The target is a protein kinase domain containing protein from Entamoeba.

Target sequence: MWSQDPVNEINGSLTTVTITLTFIIPFKKFDLLLCFVSQSEDTSIVVPLKGLTSFDLQAKPDDIEECNDGNEHFILEKKFTVSRLKLLKTLDQDVVECQIIGNGPNEKKLFEKQVKIHQSLRCAQISSFMYAIPESNSLIFERPRYWTLTNYLTTNEEINRTLMYKFCLDVSKAMDYLQESQIVHRDLSTDNVFVFSVIPTDYVNCKLGNICCCERVSEYGIDATVTKPIYSNQGENFRMPPEITSKDASYTSQCDVYSFGILVFHVLTQLVNTNPIGESGCVLPQFIRQIPSALVNIINNCCSINVNERPSFSEIVERLNIILQNATTEKINQRKKQKTVKFPFV

Starting binder sequence: SKDLTLKIAFDPNDPEMVDREGQKALQTAFVITKLSAREAARENDEELKRQIRKSWKSNIRKLKKHFGSESFLESAKRKEEILNEIMS

Predicted starting complex, target first:
Amino acid sequence: MWSQDPVNEINGSLTTVTITLTFIIPFKKFDLLLCFVSQSEDTSIVVPLKGLTSFDLQAKPDDIEECNDGNEHFILEKKFTVSRLKLLKTLDQDVVECQIIGNGPNEKKLFEKQVKIHQSLRCAQISSFMYAIPESNSLIFERPRYWTLTNYLTTNEEINRTLMYKFCLDVSKAMDYLQESQIVHRDLSTDNVFVFSVIPTDYVNCKLGNICCCERVSEYGIDATVTKPIYSNQGENFRMPPEITSKDASYTSQCDVYSFGILVFHVLTQLVNTNPIGESGCVLPQFIRQIPSALVNIINNCCSINVNERPSFSEIVERLNIILQNATTEKINQRKKQKTVKFPFV
Amino acid sequence: SKDLTLKIAFDPNDPEMVDREGQKALQTAFVITKLSAREAARENDEELKRQIRKSWKSNIRKLKKHFGSESFLESAKRKEEILNEIMS
């Protein structure tokens, strides 16, 4: 998103193409439903302005400088810029600038809202907010070493199963924190998760990133029609549960649980843009051998049509901890039994 | 054989969006094809391997029409090498 070109105006430039891919499937292993949502933008919400320029966590544009780490930086810059924050003469560290694009009052209101939400967050699994730059509507966060989870899943063909489970656990802990803080995310996907470590035994492997759609809610949620920011996906979004399209629908933390179930599917399959929900419910590819039934159950429970059958994030965290413990024990036992190299899916 | 229909929305004048959507579609094609490649290798079925390679190239040609950046082409080449290694 480096274009200063007025031609890239809001709501006016998207094209939809239909492409049919043909696969040779040796056995009846898959019924895949793939629905790519049109990327439309919706800017219809007017929010009262609140001043944030008096907050302690402000920086100026001159306090950071851009560092270009290569082609991946260029490809992934839609929502983030890699910058080096130079805080006075005594601090020089890599940071990520999340710039809200646009100079209108809606963008300013979104910026101010995001600063207020992020200032209040204290969770190891949520990316650390460092500073705001009001002049550019920028929030500055710690730099993820391995970029987005989407980037990691699409560029790494062989990912340790325990690391995959740990990614899911870390996200569930962040979401449990948000739920306990009465905050709904409304845009949970692998694009908004950042990878900091790929050593499964580290305390934190990934963190929930800048969240432009977050809202504070009562226990009864928020009106599902509250407009999302311009750069979030708006059209048919398979990550959204079906109940939010109803008249008078409320967006609750249980709606985020549905999106989490789809995220788990994307991590395990590395099919990051695939709708796992078919006419008969969630379709989990049979090719993912040795996936614990408990994890399949988490996906199915999270993606339940019945909101009341979806688990809380607190329950999801507990269930994922058990899955991770069992995977660790199984790996230790395999090492004791054999020295030959064996991969479950070769 | 199975068909999978992708509906992809993007701004063709936004190179970053074109590349992002192309990489996502390429990943989908790769993951599914890799599973078939591993089955063909396990069965040591040379005709199946040939059909899988042909199907991959056809799918890449279709995606390339819309998403054929240098980054996309490099990623597709690397993924094709992995598929060939699996089926070697």

Every structure and every change in binding described here is a computed prediction, not a measurement.

## Mutant 1

The starting binder receives Lys2Ala, Lys7Tyr, Glu43Arg and Lys79Arg. It has no reliable placement on the target, so the old residues have no contacts to describe. Together, the edits are a large predicted gain for binding, and this mutant becomes the current lead.

On the binder's strand, Ala2 makes a backbone hydrogen bond with target Phe23, and Tyr7 rests against target Thr18. In helix 1, Arg43 hydrogen-bonds to the backbone of target Pro26. In helix 3, Arg79 bonds to the backbone of target Thr154 and forms a salt bridge with target Glu157. These separate anchors may fix the binder's orientation, though no single edit can be credited.

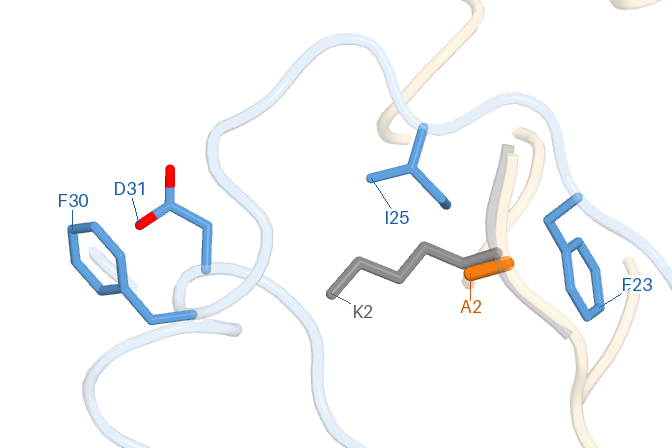
Lys2Ala, with the old side chain gray, the new one orange, and target Phe23, Ile25 and Phe30 blue. Dashes in these pictures mark polar contacts in a single prediction; the text follows the consensus of the predictions, so the two can differ.

## Mutant 2

The edits are Ile8Asn, Thr28Met, Val31Trp and Arg43Leu. Ile8 pairs its backbone with target Val17, Thr28 and Val31 touch target Leu271, Val31 also meets target Phe287, and Arg43 bonds to target Pro26. The prediction flags a possible large affinity loss, so the lead stays.

No dependable pose emerges. Methionine and tryptophan may crowd target Leu271, and leucine cannot supply arginine's side-chain hydrogen bond.

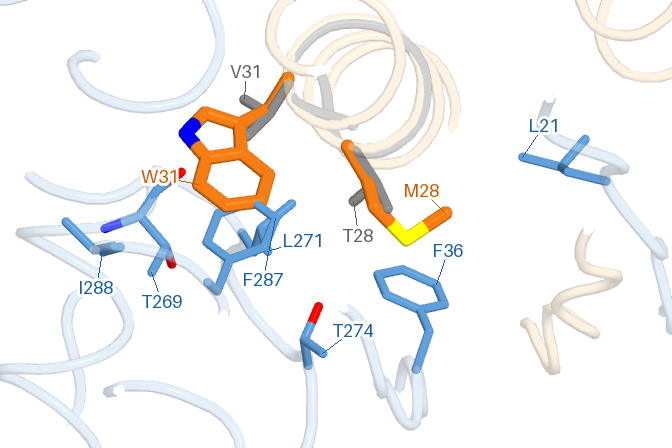
Val31Trp and Thr28Met in overlay, with target Leu271, Thr274 and Phe287.

## Mutant 3

This mutant combines Ile8Phe, Gln27Leu, Ile32Met and Arg79Phe. Ile8 pairs with target Val17, Gln27 bonds to the backbone of target Leu153, Ile32 touches target Phe23, and Arg79 bridges to target Glu157. Its modelled bond with the target is weaker than the current lead's.

The binder docks differently: Phe8 pairs with target Thr22 and Ile24, Met32 meets target Val17, and Leu27 and Phe79 lie around target Thr90 and Leu91. Losing polar anchors may let it settle elsewhere.

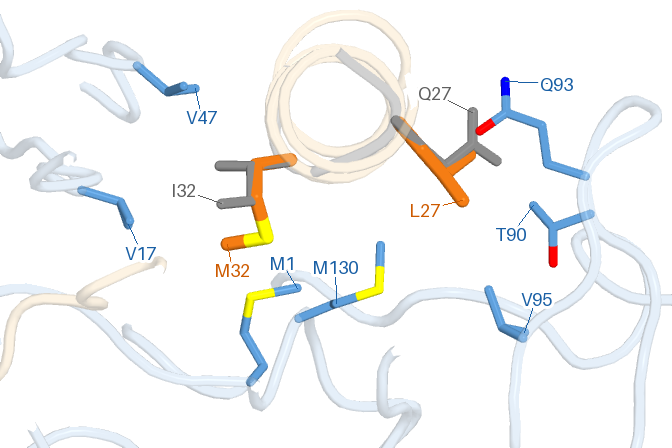
Gln27Leu and Ile32Met in overlay, with target Val17, Val47, Thr90 and Gln93.

## Mutant 4

Next come Leu6Tyr, Ile8Leu, Asp11Pro and Phe30Met. Leu6 nestles against target Leu21 and Phe36, Ile8 pairs with target Val17, Asp11 bonds to target Ser13, and binder Phe30 touches target Glu157. Introducing these edits sharply lowers predicted affinity.

The binder cannot be placed reliably. Tyrosine may be too large for Leu6's site, and proline may distort the loop after the strand.

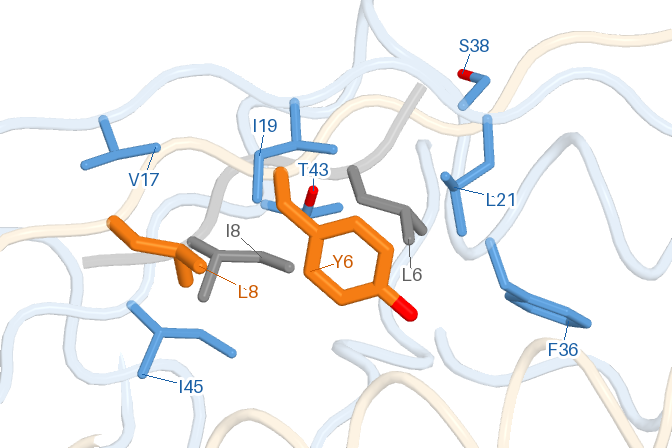
Leu6Tyr and Ile8Leu, with target Val17, Ile19, Leu21 and Phe36.

## Mutant 5

Leu6Glu, Asp11Leu, Glu21Ser and His66Leu come together. Leu6 and Asp11 have the contacts just described, Glu21 bonds to target Ser38, and His66 touches target Val17 and Ile19. The mutant is predicted to engage the target far less strongly than the current lead.

Its position is unresolved. A plausible cause is Glu6, since burying a charge among hydrophobic side chains strips away its water without providing a partner.

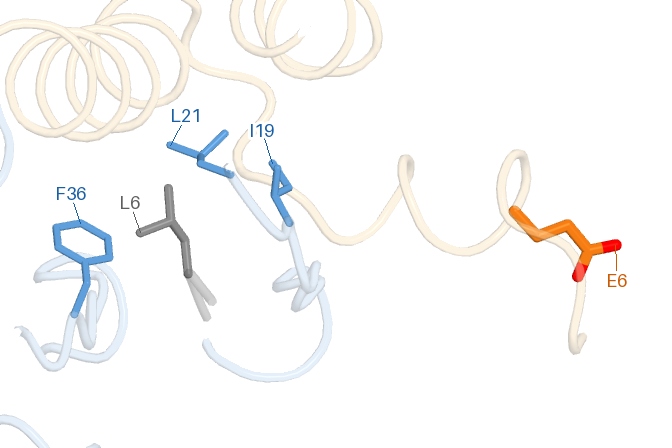
Leu6Glu in overlay, with target Ile19, Leu21 and Phe36.

## Mutant 6

The edits are Leu4Glu, Glu16Leu, Gln23Glu and Ile82Tyr. Leu4 lies against target Phe23, Leu34 and Cys35, Glu16 sits near target Glu72, Gln23 grazes target Thr154, and Ile82 touches target Glu157. The set is expected to strongly disfavor complex formation.

No clear pose results. Glu4 again puts a charge into a hydrophobic patch, probably outweighing any relief from removing Glu16's like charge.

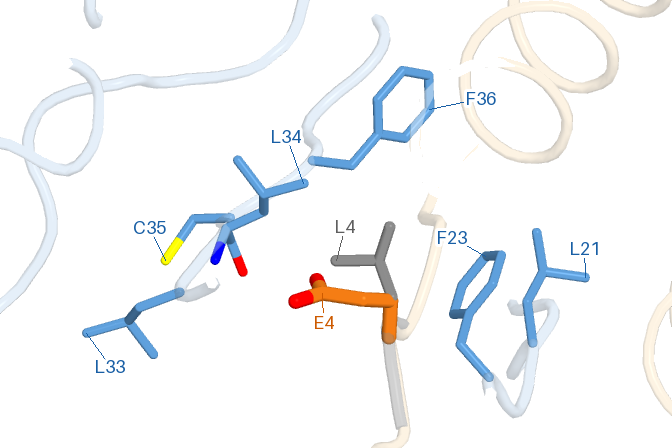
Leu4Glu in overlay, with target Phe23, Leu34 and Cys35.

## Mutant 7

This mutant carries Tyr7Thr, Pro12Gln, Arg20Glu and Asn59Ala. Tyr7 touches target Thr18, Pro12 touches target Thr15, Arg20 brushes target Glu72, and Asn59 bonds to the backbone of target Thr22. The combination is a large predicted loss for binding.

Docking becomes uncertain. Alanine cannot keep Asn59's hydrogen bond, and Glu20 may repel target Glu72.

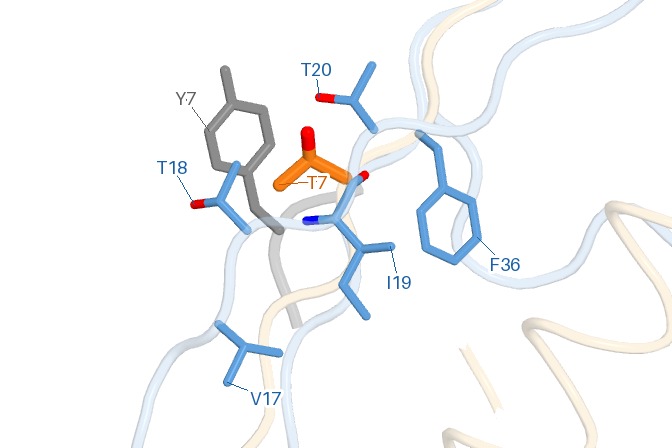
Tyr7Thr in overlay, with target Val17, Thr18 and Ile19.

## Mutant 8

Next come Glu16Ala, Leu35Ala, His66Tyr and Glu81Lys. Glu16 sits near target Glu72, Leu35 grazes target Phe27, His66 touches target Val17 and Ile19, and Glu81 has no lasting contact. The prediction flags a possible large affinity gain, and all four edits pass into the current lead.

Ala16 only brushes target Glu72, presumably easing charge repulsion. Ala35 now meets target Phe287 and binder Ile32 reaches target Leu32, suggesting that a smaller side chain lets helix 1 sit closer. Tyr66 keeps histidine's partners, while Lys81 still makes no lasting contact. Each edit's share is unknown.

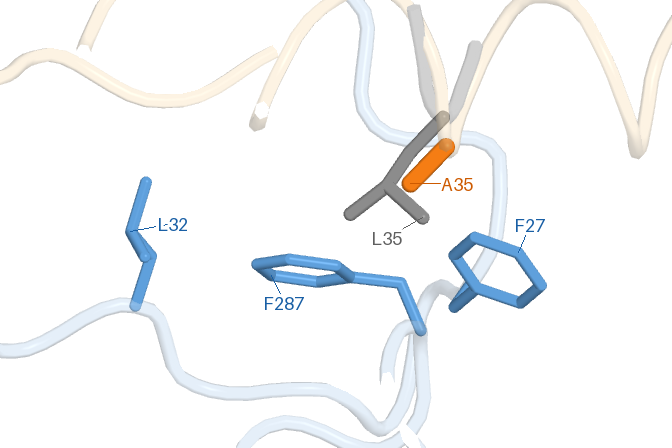
Leu35Ala, with target Phe27, Leu32 and Phe287.

## Mutant 9

The edits are Leu6Gln, Asp11Glu, Ala25Leu and Glu39Arg. Leu6 touches target Leu21 and Phe36, Asp11 bonds to target Ser13, Ala25 grazes target Phe36, and Glu39 rests on target Pro26 and Phe27. The modelled bond with the target is much weaker than the current lead's.

There is no trustworthy pose. Even uncharged glutamine may be too polar for position 6, and Leu25 may lack room.

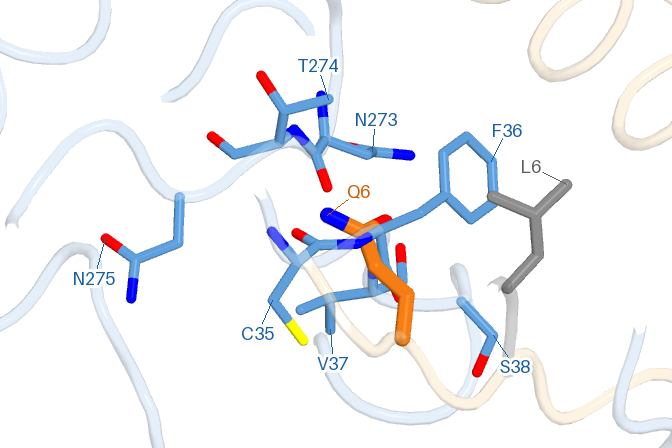
Leu6Gln in overlay, with target Cys35, Phe36 and Val37.

## Mutant 10

Here the binder receives Tyr7Leu, Lys34Met, Phe67Val and Ile82Tyr. Tyr7 contacts target Thr18 and Ser38, Lys34 forms a salt bridge with target Glu158, Phe67 grazes target Ile19, and Ile82 touches target Glu157. Introducing these edits greatly lowers computed affinity.

The binder finds no definite position. Methionine cannot keep the salt bridge, and losing two aromatic rings may loosen packing.

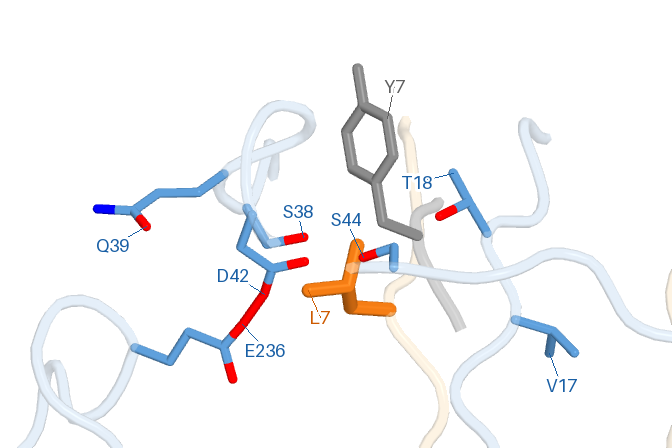
Tyr7Leu, with target Val17, Thr18 and Ser38.

## Mutant 11

This mutant combines Ala16Pro, Val31Thr, Arg43Ile and Phe67Ile. Ala16 and Phe67 lightly touch target Glu72 and Ile19 respectively, Val31 meets target Leu271, and Arg43 bonds to target Pro26. It is predicted to engage the target far less strongly than the current lead.

Its placement is unreliable. Isoleucine forfeits arginine's hydrogen bond, and threonine's hydroxyl may suit target Leu271 poorly.

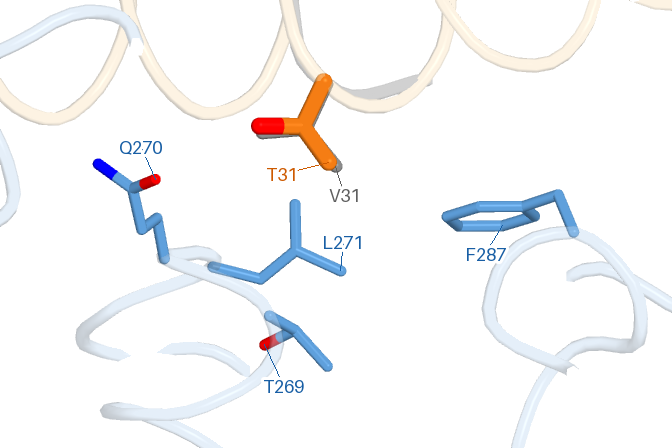
Val31Thr in overlay, with target Leu271 and Phe287.

## Mutant 12

The edits are Ala2Phe, Phe10Leu, Thr28Ile and Ala35Leu. Ala2 and Phe10 pair with target Phe23 and Thr15 respectively, Thr28 touches target Leu271, and Ala35 touches target Phe287. The set is expected to strongly disfavor complex formation.

Both backbone pairings survive, Phe2 adds target Ile25 and Phe30, and Ile28 adds target Thr274. However, Leu35 only grazes target Phe287, and hydrogen bonds from Tyr7 to target Ser38 and Gln27 to target Asn156 disappear. Extra bulk may unseat helix 1, so added contacts need not mean a better fit.

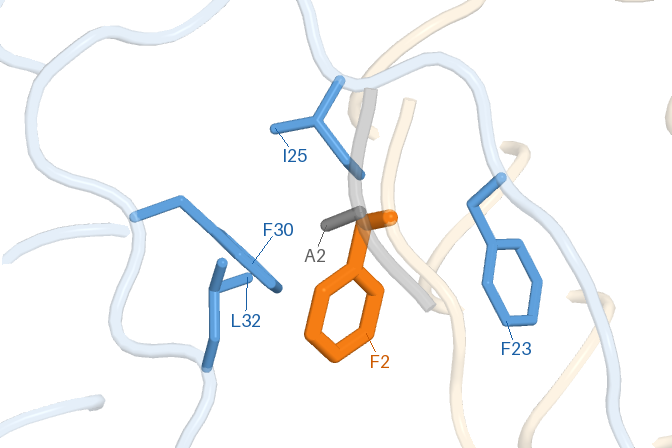
Ala2Phe, with target Phe23, Ile25 and Phe30.

## Mutant 13

Next come Glu39Asp, Ser55Asp, Lys62Phe and Arg79Lys. Glu39 rests on target Pro26 and Phe27, while Ser55, Lys62 and Arg79 bond to the target backbone at Thr22, Thr20 and Thr154 respectively. The edits are a large predicted loss for binding.

No convincing pose remains. Asp55 and Phe62 lack side-chain donors for backbone carbonyls, which may matter here. Lys79 keeps the charge but perhaps lacks arginine's reach.

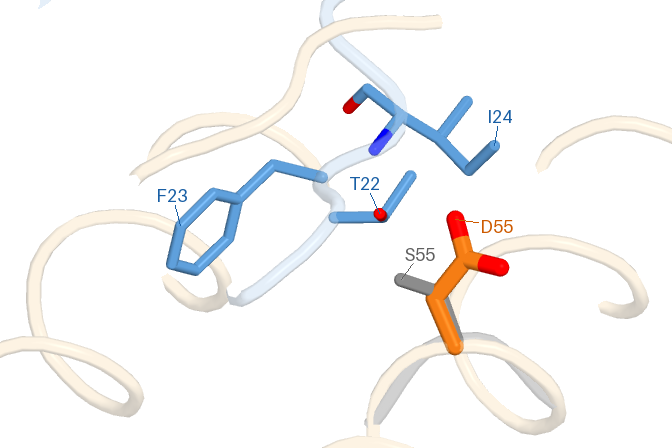
Ser55Asp in overlay, with target Thr22, Phe23 and Ile24.

## Mutant 14

This mutant carries Leu6Arg, Ile8Arg, Lys24Ala and Arg43His. Leu6, Ile8 and Lys24 all touch target Phe36, and Arg43 bonds to target Pro26. The prediction flags a possible large affinity loss.

The binder shifts: Arg6 brushes target Leu76 and Glu77, Ala24 makes only glancing contacts, and Arg8 and His43 have no steady partners. Ala2 also loses its pairing with target Phe23. Two new charges on the strand's hydrophobic face probably help dislodge it.

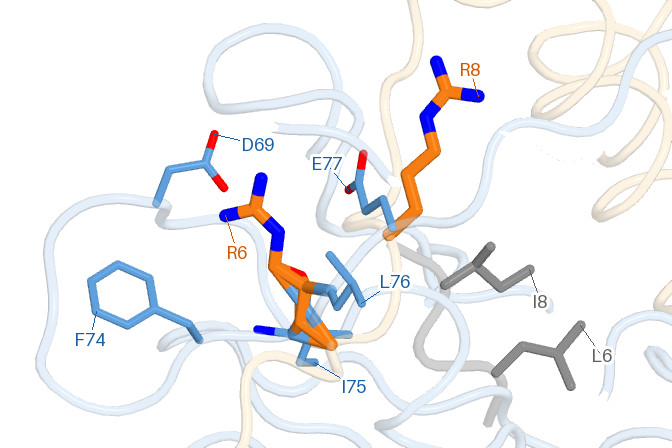
Leu6Arg and Ile8Arg in overlay, with target Phe74, Leu76 and Glu77.

## Mutant 15

The edits are Thr5Val, Lys24His, Thr28Met and Arg79Tyr. Thr5 skims the target strand around Ile19, Lys24 touches target Phe36, Thr154 and Val272, Thr28 meets target Leu271, and Arg79 bridges to target Glu157. The modelled bond is much weaker than the current lead's.

The pose moves. Val5 still skims the strand, but His24, Met28 and Tyr79 lose steady contact, suggesting that the original helix residues help hold the binder in place.

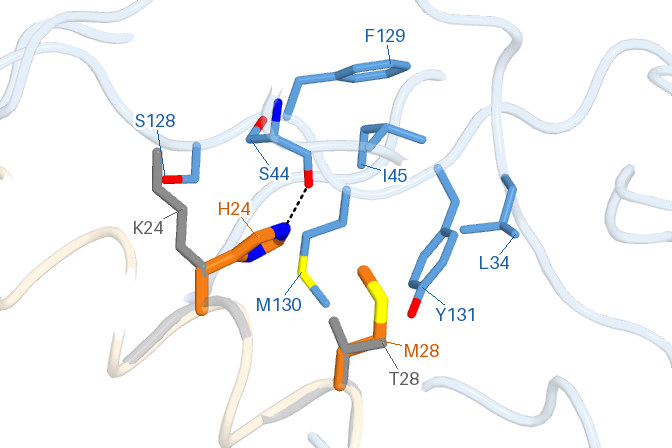
Lys24His and Thr28Met in overlay, with target Leu34, Ile45 and Phe129.

## Mutant 16

Ile8His, Asp11Tyr, Ile32Leu and Ser55Asn come together. Ile8 touches target Phe36, Asp11 bonds to target Ser13, Ile32 meets target Phe23 and Leu32, and Ser55 bonds to target Thr22. Introducing them lowers predicted affinity.

His8 keeps its backbone pairing but loses target Phe36. Tyr11 lies against target Ser13 and Leu14 without the hydrogen bond. Binder Leu32 trades target Leu32 for Phe287, while Asn55 keeps its bond and adds target Ile24. The lost interactions seem to outweigh the new ones.

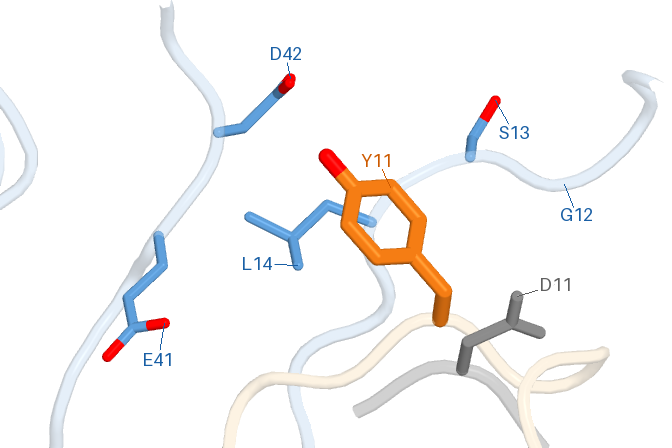
Asp11Tyr, with target Ser13 and Leu14.

## Mutant 17

This mutant combines Tyr7Asn, Ala29Leu, Gln51Thr and Lys62Arg. Tyr7 contacts target Thr18 and Ser38, Ala29 touches target Phe23, Gln51 grazes target Ile24, and Lys62 contacts target Thr20 and Leu21. It is predicted to engage the target far less strongly than the current lead.

Asn7 hydrogen-bonds to target Thr18, Leu29 adds target Leu21, Thr51 rests on target Ile24, and Arg62 adds a bond to target Thr22. Yet the bond to target Ser38 goes, as do Gln27's bonds to target Leu153 and Asn156. The larger Leu29 may push helix 1 out of position.

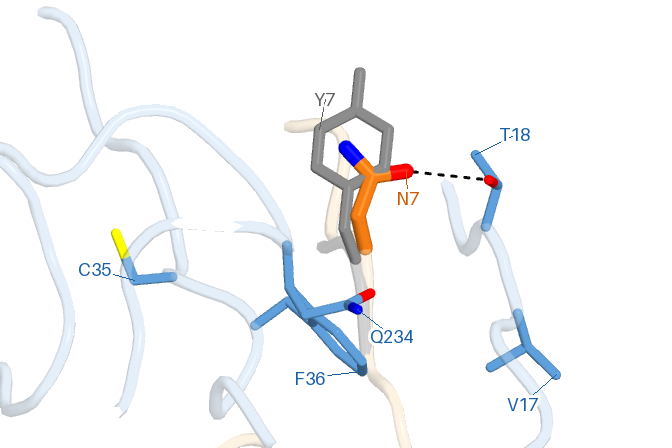
Tyr7Asn, with target Val17, Thr18 and Phe36.

## The resulting design

The best design by prediction is mutant 8, which carries Lys2Ala, Lys7Tyr, Glu16Ala, Leu35Ala, Glu43Arg, His66Tyr, Lys79Arg and Glu81Lys.

Final binder sequence: SADLTLYIAFDPNDPAMVDREGQKALQTAFVITKASAREAARRNDEELKRQIRKSWKSNIRKLKKYFGSESFLESAKRREKILNEIMS

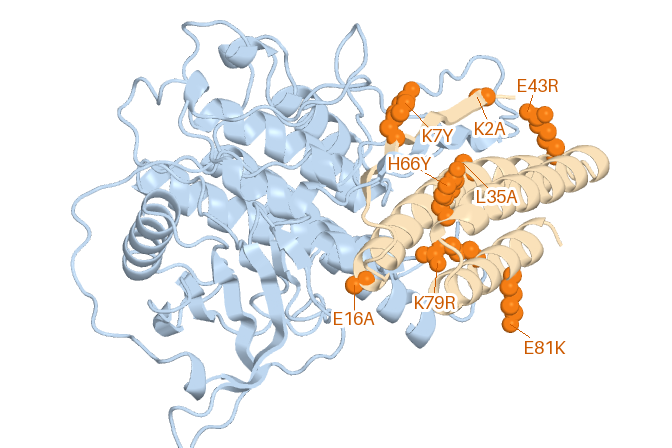
The whole final complex, with the target pale blue, the binder pale orange, and side chains that differ from the start as orange spheres.

## What this target wants

Because edits always come in groups, preferences at single positions are inferences. The predictions favor a binder strand, residues 2 to 10, that pairs with the target backbone from Phe23 to Thr15. Aliphatic Leu4, Leu6 and Ile8 cover target Leu21, Phe23, Leu34 and Phe36, with tyrosine preferred at 7 and a hydrogen-bonding aspartate at 11.

Along the binder's helix 1, they favor compact Thr28, Ala29, Val31 and Ala35, together with Ile32, against hydrophobic target surface. Lys24 provides packing, and an uncharged alanine at 16 suits nearby target Glu72. In helix 2, Leu63 and Tyr66 cover the target strand.

They also favor hydrogen-bond donors at binder Gln27, Arg43, Ser55, Asn59 and Lys62, which reach the target backbone, and positive Lys34, Arg78 and Arg79 facing target Glu157 and Glu158. They disfavor charged or polar side chains at binder positions 4, 6 and 8, extra bulk on the contact face of helix 1, and replacing Arg43 or Arg79.